# Antibody substitutions against the ribonuclease P protein component

The target was the ribonuclease P protein component from Thermotogota.

Target sequence: MNLKDQSLSKNERLRRKADFDRVFKKGKSIVDPFFVVLYVKNGLPFSRIGVSIKRKFGKANSRNRLRRLVKEVYRTNKSAFPNGYDILFIARKDLSDLFKKRKVGFIDMVPVVIRIAEKTGETSDEKDTAVSDRFLQEKDLT

Starting antibody Fv, with each chain numbered sequentially: VH: EVQLQQSGTVLARPGASVKMSCEASGYDGDDYEFHWVKQRPGQGLEWIGAIHPKFGVISYIQKFKGKAKLTAVTSTTSVYMELSSLTNEDSAVYYCTLKDHDTSLLYWGQGTLVTVSA VL: EIVLTQSPVTLSVTPGDSVSLSCRASRDVAIFLHWFQQTSHESPRLLIKYISLLESGIPSRFSGSGSGTDFTLSINSVETEDFGMYFCQQSYSDAYTFGGGTKLEIK

Structure prediction before any mutation:
Amino acid sequence: MNLKDQSLSKNERLRRKADFDRVFKKGKSIVDPFFVVLYVKNGLPFSRIGVSIKRKFGKANSRNRLRRLVKEVYRTNKSAFPNGYDILFIARKDLSDLFKKRKVGFIDMVPVVIRIAEKTGETSDEKDTAVSDRFLQEKDLT
Amino acid sequence: EVQLQQSGTVLARPGASVKMSCEASGYDGDDYEFHWVKQRPGQGLEWIGAIHPKFGVISYIQKFKGKAKLTAVTSTTSVYMELSSLTNEDSAVYYCTLKDHDTSLLYWGQGTLVTVSA
Amino acid sequence: EIVLTQSPVTLSVTPGDSVSLSCRASRDVAIFLHWFQQTSHESPRLLIKYISLLESGIPSRFSGSGSGTDFTLSINSVETEDFGMYFCQQSYSDAYTFGGGTKLEIK
């Protein structure tokens, strides 16, 4: 049985601007209907998470409730994610809208977080940058 | 109002390649995602793939890996699809559609007709 | 890949009839099931997102229901502009798929 716990300590949360900036600048990307997820190795024996929700997606208390929900779903499914990564969940508007309409809750979020975790396992172990590299080589740059 | 304008009808020979375009206008979001859909005459809709220009993420359904190639221009809201090694099975209308983060596939282009004949 | 099976293939009705169109997924797609309409020679149009949420501007005679693998699009009192093709679509996986479609035609 795995010994990973379901707690989310203060040290397991992204808090510093520099850490967010590094994930934005260097993170690999997963695009999902509910999230854009950015992740990058952090050199620590544990992963850290952050949740970003644009101010235009709701009032502060609504955004904080959604942040707590996303963190709780992550916390209870932590073993599906690799250790040693900084992971940023960027909420997309569909998630925020469905949450405000009470059309998505914990149960609905679990499969979303699990499929994202599967993709971090695939890309963290292999170089998925080949697809992105081909795309960047063909972009027109101005 | 968001509009998607696709490039015009293509007549092509077997074995050739075609590159078609889709340009968005009236869109002011920062989280936009383009999808491509094939429809043969009298047939249903067939998803090809998607591209998210901001994050550089591309996906294809297995059938179209190596057949279709999606690219984007980072300085504009234009995306492209190239189809290679054309056969009669590639004769179809190809739609581009924009997923605004508000909804799934909400905005659709008028379609590009591709006809492959000897 | 997730297969969406629509039934019936064709449904012939008279305006004013109420109808239900079925979509069955090969695996659980959670809430990521959407419905499109395609009338003659036009681009597809989003009707319903996330099982049951009507897109803005869609008449209230359209409704969606279901869960998991079994989904239904209902049209209460079909109008003449409703005839055409209807497709379900899943966004649960990285590879989206459409159902084969149901043709709604005038009897």

All structures were computed rather than measured, so every effect on binding should be read as a prediction.

## Step 1: VH D30T and VH T103V

Judged against the parent sequence, at this point the starting design, VH D30T with VH T103V conferred greatly diminished predicted binding. VH D30 in CDR-H1 had formed a salt bridge with target K54, and VH T103 in CDR-H3 had made a backbone hydrogen bond with target D94. Threonine lacks the charge for that bridge, while valine keeps the shape of threonine but loses its hydroxyl. The variant could not be placed reliably on the target, and neither substitution could be blamed alone. Both were discarded.

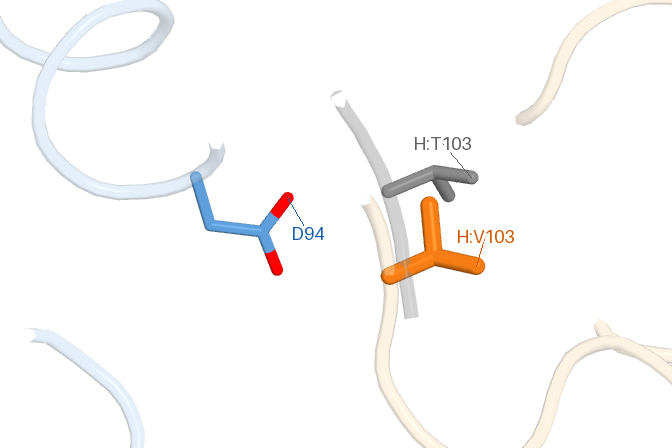
VH T103V is shown near target D94, with the old side chain in gray, the new one in orange and the target in blue. Each close-up shows one of several predicted models, with close polar atoms joined by dashes; the discussion ignores those that don't recur across predictions.

## Step 2: VL S93D

Relative to the parent sequence, VL S93D was expected to bind far worse. VL S93 in CDR-L3 had no stable contact with the target, so no lost interaction explained the result, and the variant's binding geometry was uncertain. A second acid beside VL D94 may have disturbed the loop. The serine was retained.

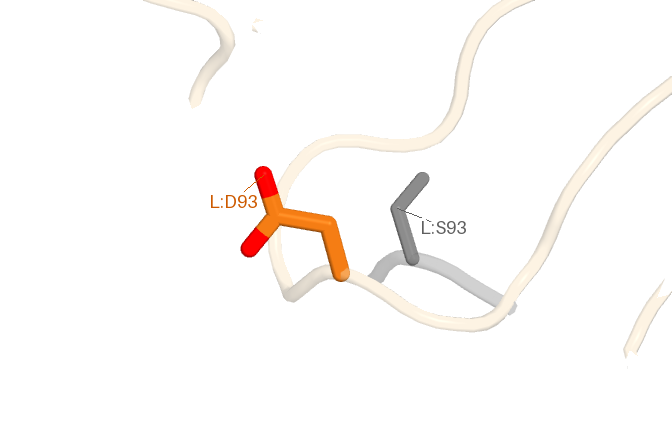
VL S93D is shown, with no target residue near enough to draw.

## Step 3: VL Y92E

In the computational screen, VL Y92E was predicted to weaken binding severely. VL Y92 in CDR-L3 had hydrogen-bonded through the backbone to target R115. Glutamate might seem a natural partner for arginine, but a backbone bond depends on the position of the loop, which the aromatic ring may have helped to maintain. No dependable complex emerged, and the substitution was dropped.

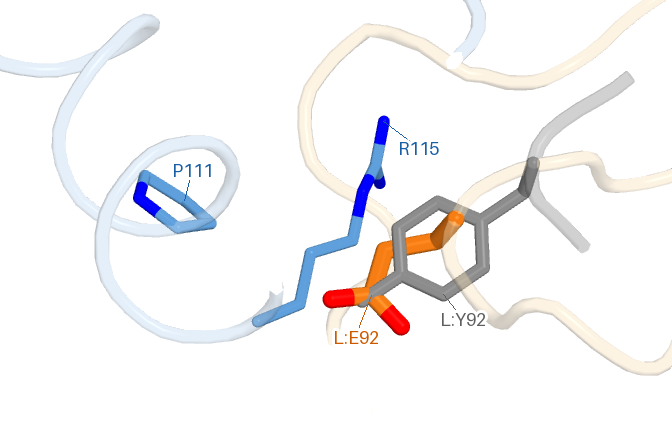
VL Y92E is shown with target P111 and R115.

## Step 4: VH H52D and VL Y92F

Judged against the parent sequence, VH H52D with VL Y92F gave much poorer predicted binding. VH H52 in CDR-H2 had rested against target V31, a nonpolar strand residue ill suited to a charged neighbor such as aspartate. VL Y92F removed only a hydroxyl from the residue bonded to target R115. With no trustworthy model of the complex, this step alone could not separate their effects. Neither was kept.

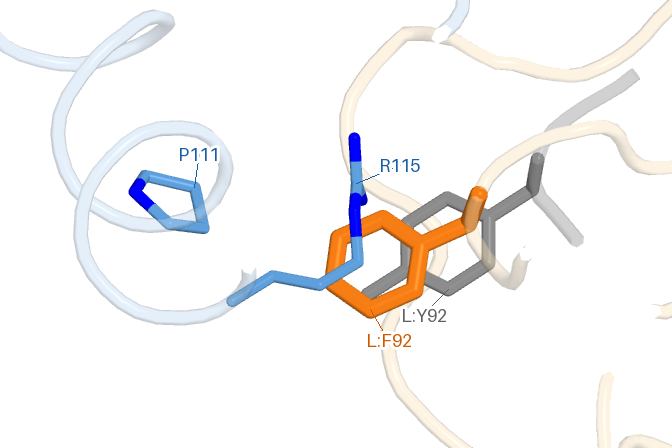
VL Y92F is shown beside target P111 and R115.

## Step 5: VL Y50I and VL L53Y

Relative to the parent sequence, VL Y50I with VL L53Y was modeled as a far weaker binder. In CDR-L2, VL Y50 had lain against target F34, D94 and L98 and hydrogen-bonded to that aspartate, while VL L53 had touched target K103. Isoleucine offers no side-chain hydrogen bond, and a tyrosine at VL 53 may have crowded the site. The variant's placement was too uncertain to test either idea, and the pair was set aside.

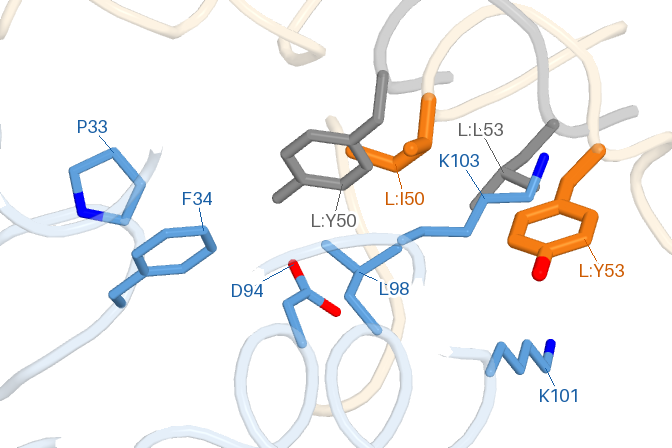
VL Y50I and VL L53Y are shown with target P33, F34, D94, L98, K101 and K103.

## Step 6: VL Y92F

On its own, VL Y92F was predicted to leave binding essentially unchanged. Phenylalanine preserved the backbone bond to target R115 and added contact with target P111. Elsewhere, VH K99 gained a salt bridge with target D94, and VH H101 lost contact with target K93. Together with step 3, this suggested that the ring mattered and the hydroxyl did not. It also pointed to VH H52D as the likely liability in step 4. The parent sequence stayed as it was.

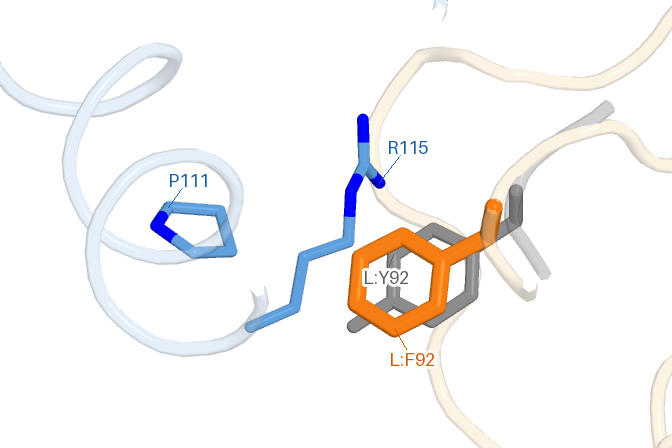
The single substitution VL Y92F is shown with target P111 and R115.

## Step 7: VH D30N and VL I31P

Judged against the parent sequence, VH D30N with VL I31P sharply diminished predicted binding. Asparagine removed the charge that had paired with target K54. In CDR-L1, proline replaced an isoleucine that had leaned on target F34, and it may also have strained the backbone. No reliable complex was obtained, and both were rejected. As in step 1, a second substitution obscured the role of VH D30.

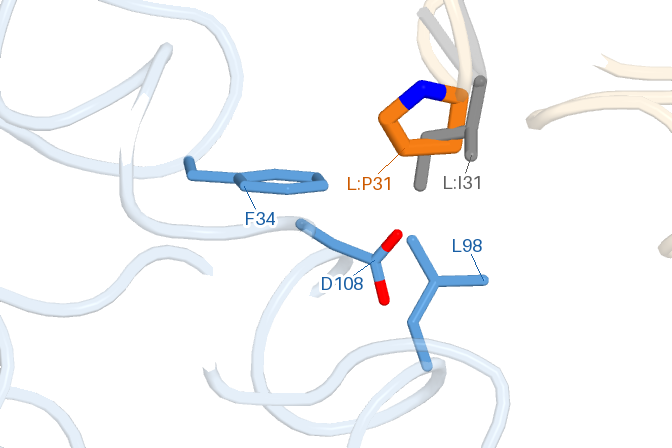
VL I31P is shown with target F34, L98 and D108.

## Step 8: VH H52L

Relative to the parent sequence, VH H52L was expected to bind much more weakly. Leucine would ordinarily suit a neighbor like target V31, yet the variant found no well-defined position on the target. Since neither a nonpolar nor an acidic replacement had served, the flat ring or hydrogen-bonding ability of histidine was probably important. VH H52 was retained.

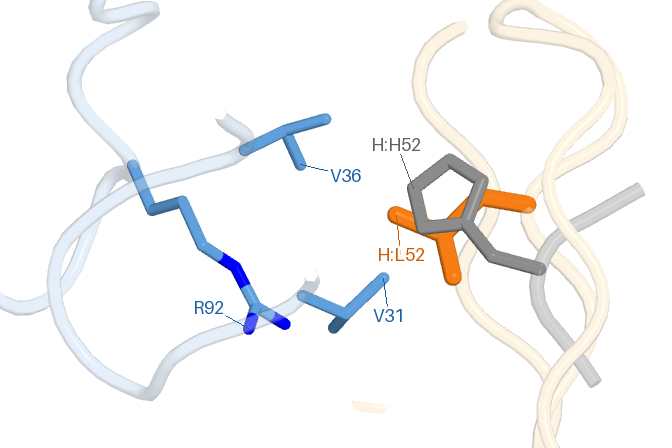
VH H52L is shown with target V31, V36 and R92.

## Step 9: VH S104R

In the computational screen, VH S104R was predicted to strengthen binding greatly. VH S104 in CDR-H3 had only grazed target D94. The longer arginine lay along target K93, D94 and D97 and formed salt bridges with both aspartates, so its positive charge appeared to complement this acidic stretch of helix.

The antibody also shifted on the target. VH H101 exchanged its packing against target K93 for a backbone-to-backbone hydrogen bond, and it now touched and hydrogen-bonded to target R92. An unfavorable approach between VH K99 and that arginine disappeared. This variant became the parent sequence.

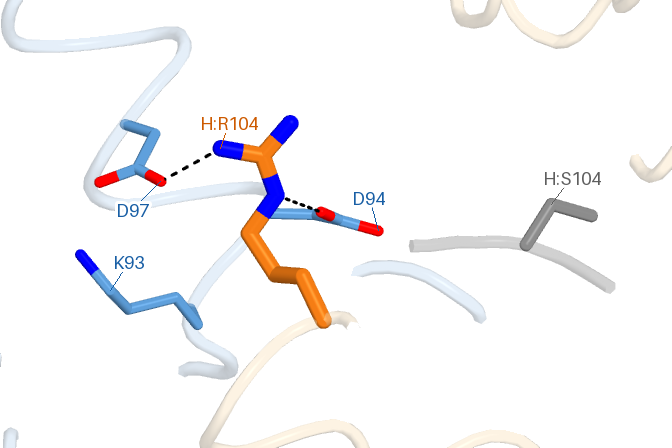
VH S104R is shown with target K93, D94 and D97, with the old binder superimposed on the new pose.

## Step 10: VL L53M and VL Y92F

Judged against the new parent sequence, VL L53M with VL Y92F conferred no appreciable change in predicted binding. VL L53 had by now settled against target K101, whereas methionine contacted target L98. VL F92 again touched target P111 and kept the backbone bond to target R115. These conservative replacements seemed to offer equivalent packing, and neither was carried forward.

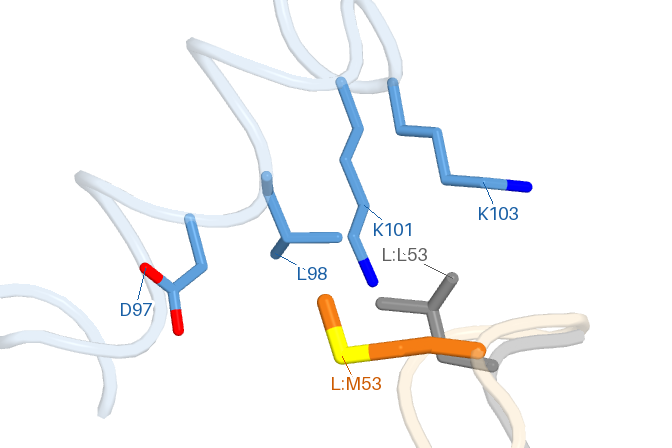
VL L53M is shown with target D97, L98, K101 and K103.

## Step 11: VH R104S and VH L105K

Relative to the parent sequence, VH R104S with VH L105K was expected to bind better. The restored serine gave up the arginine's packing and salt bridges but hydrogen-bonded to target D94. Neither leucine nor lysine at VH 105 made a persistent target contact. As the antibody shifted again, VH F55 gained contact with target V31, while packing was lost between VH V57 and target S29 and between VH D102 and target K54.

These contacts did not readily explain the gain. The lysine may have reshaped CDR-H3 or supplied positive charge near the target's aspartates. The variant became the parent sequence, and it differed from the starting design only by VH L105K.

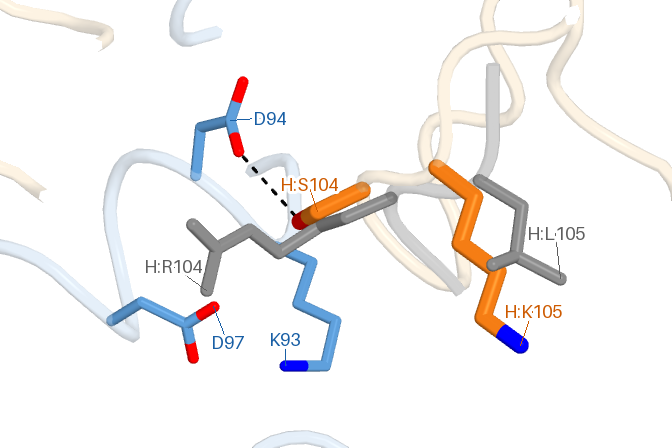
VH R104S and VH L105K are shown with target K93, D94 and D97.

## Step 12: VL Y50N

In the computational screen, VL Y50N was predicted to leave binding about the same. Asparagine kept contact with target L98 but lost the tyrosine's packing against target F34 and D94 and its hydrogen bond to the latter. Those interactions thus seemed dispensable in this parent sequence, which cautioned against blaming step 5 simply on loss of the tyrosine. The substitution was not adopted.

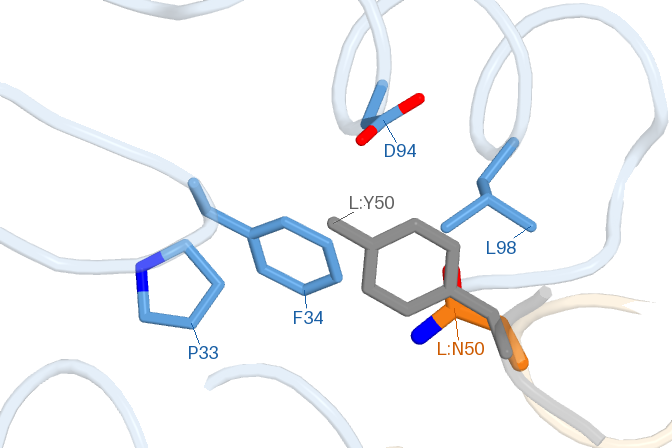
VL Y50N is shown with target P33, F34, D94 and L98.

## Step 13: VH S104H and VL D94E

Judged against the parent sequence, VH S104H with VL D94E conferred diminished predicted binding. Histidine extended the serine's reach, lying against target K93, D94 and D97 and hydrogen-bonding to both aspartates. In CDR-L3, however, VL D94 had formed a salt bridge with target K119, which the longer glutamate only brushed. The antibody shifted, restoring contact between VH V57 and target S29 but separating VH F55 from target V31. The lost bridge was a plausible cause, although neither substitution was tested alone. Both were discarded.

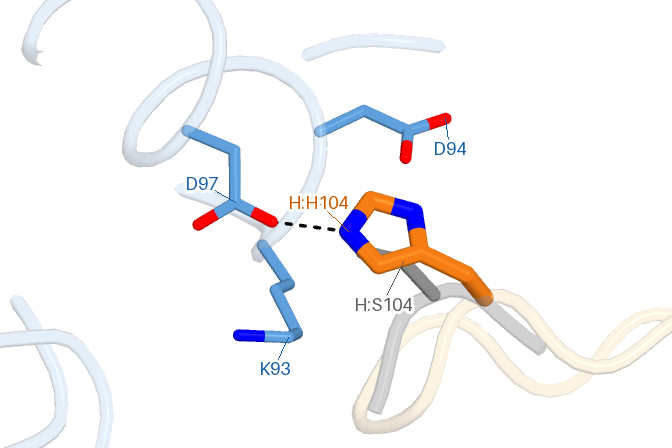
VH S104H is shown with target K93, D94 and D97.

## Step 14: VH K105L and VL I31T

Relative to the parent sequence, VH K105L with VL I31T was computed to bind far worse. The first substitution undid the change that distinguished the parent from the starting design. The second put a smaller, polar residue where isoleucine had contacted target F34 and V104. The complex could no longer be modeled with confidence. The reversion probably accounted for at least part of the loss, leaving the threonine's share unknown, and neither was kept.

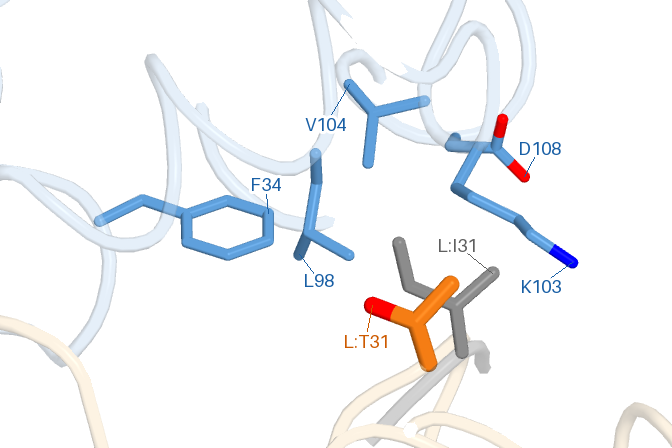
VL I31T is shown with target F34, L98, K103, V104 and D108.

## The best design

The best design came from step 11. With VH L105K as its only net substitution, it had a confidently modeled interface and was predicted to bind far better than the starting design.

Final sequence: VH: EVQLQQSGTVLARPGASVKMSCEASGYDGDDYEFHWVKQRPGQGLEWIGAIHPKFGVISYIQKFKGKAKLTAVTSTTSVYMELSSLTNEDSAVYYCTLKDHDTSKLYWGQGTLVTVSA VL: EIVLTQSPVTLSVTPGDSVSLSCRASRDVAIFLHWFQQTSHESPRLLIKYISLLESGIPSRFSGSGSGTDFTLSINSVETEDFGMYFCQQSYSDAYTFGGGTKLEIK

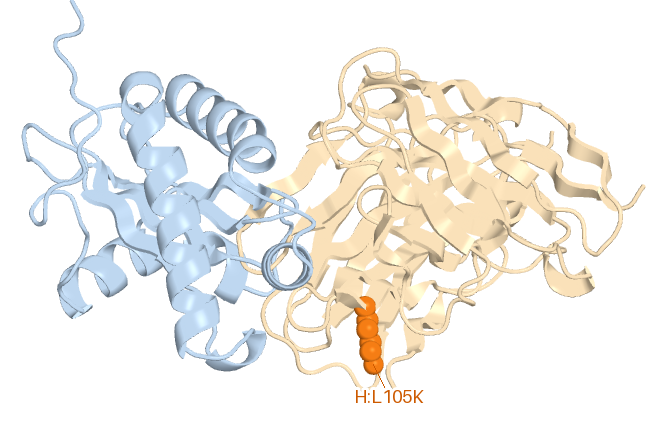
The final complex is shown with the target in pale blue, the antibody in pale orange and the side chain that differs from the start as orange spheres.

## What the target wants from a binder

The predictions favored positive charge in CDR-H3 near target D94 and D97, either as arginine at VH 104 or, better, as lysine at VH 105 without a steady contact. In the final model, target D94 paired with VH K99 and VL K49 and hydrogen-bonded to VH S104 and VL Y50. Acids met the surrounding basic residues: VH D31 and E33 at target R92, VH D102 at target K54 and K56, and VL D94 at target K119. VH H101 added hydrogen bonds to target R92 and K93.

The nonpolar surfaces were matched by rings and aliphatic side chains. VH H52, F55 and V57 together covered the strand residues S29, V31, V36 and L38 of the target, while VL I31 and F32 gathered around target P33, F34, V104 and V112. The models favored histidine at VH 52 and an aromatic residue at VL 92, and they tolerated asparagine at VL 50 and methionine at VL 53.

They argued against acids at VL 92 or 93 and against leucine, and probably aspartate, at VH 52. Replacing VH D30, VH T103, VL I31 or VL D94 also warranted caution, although the evidence at those positions came only from paired substitutions.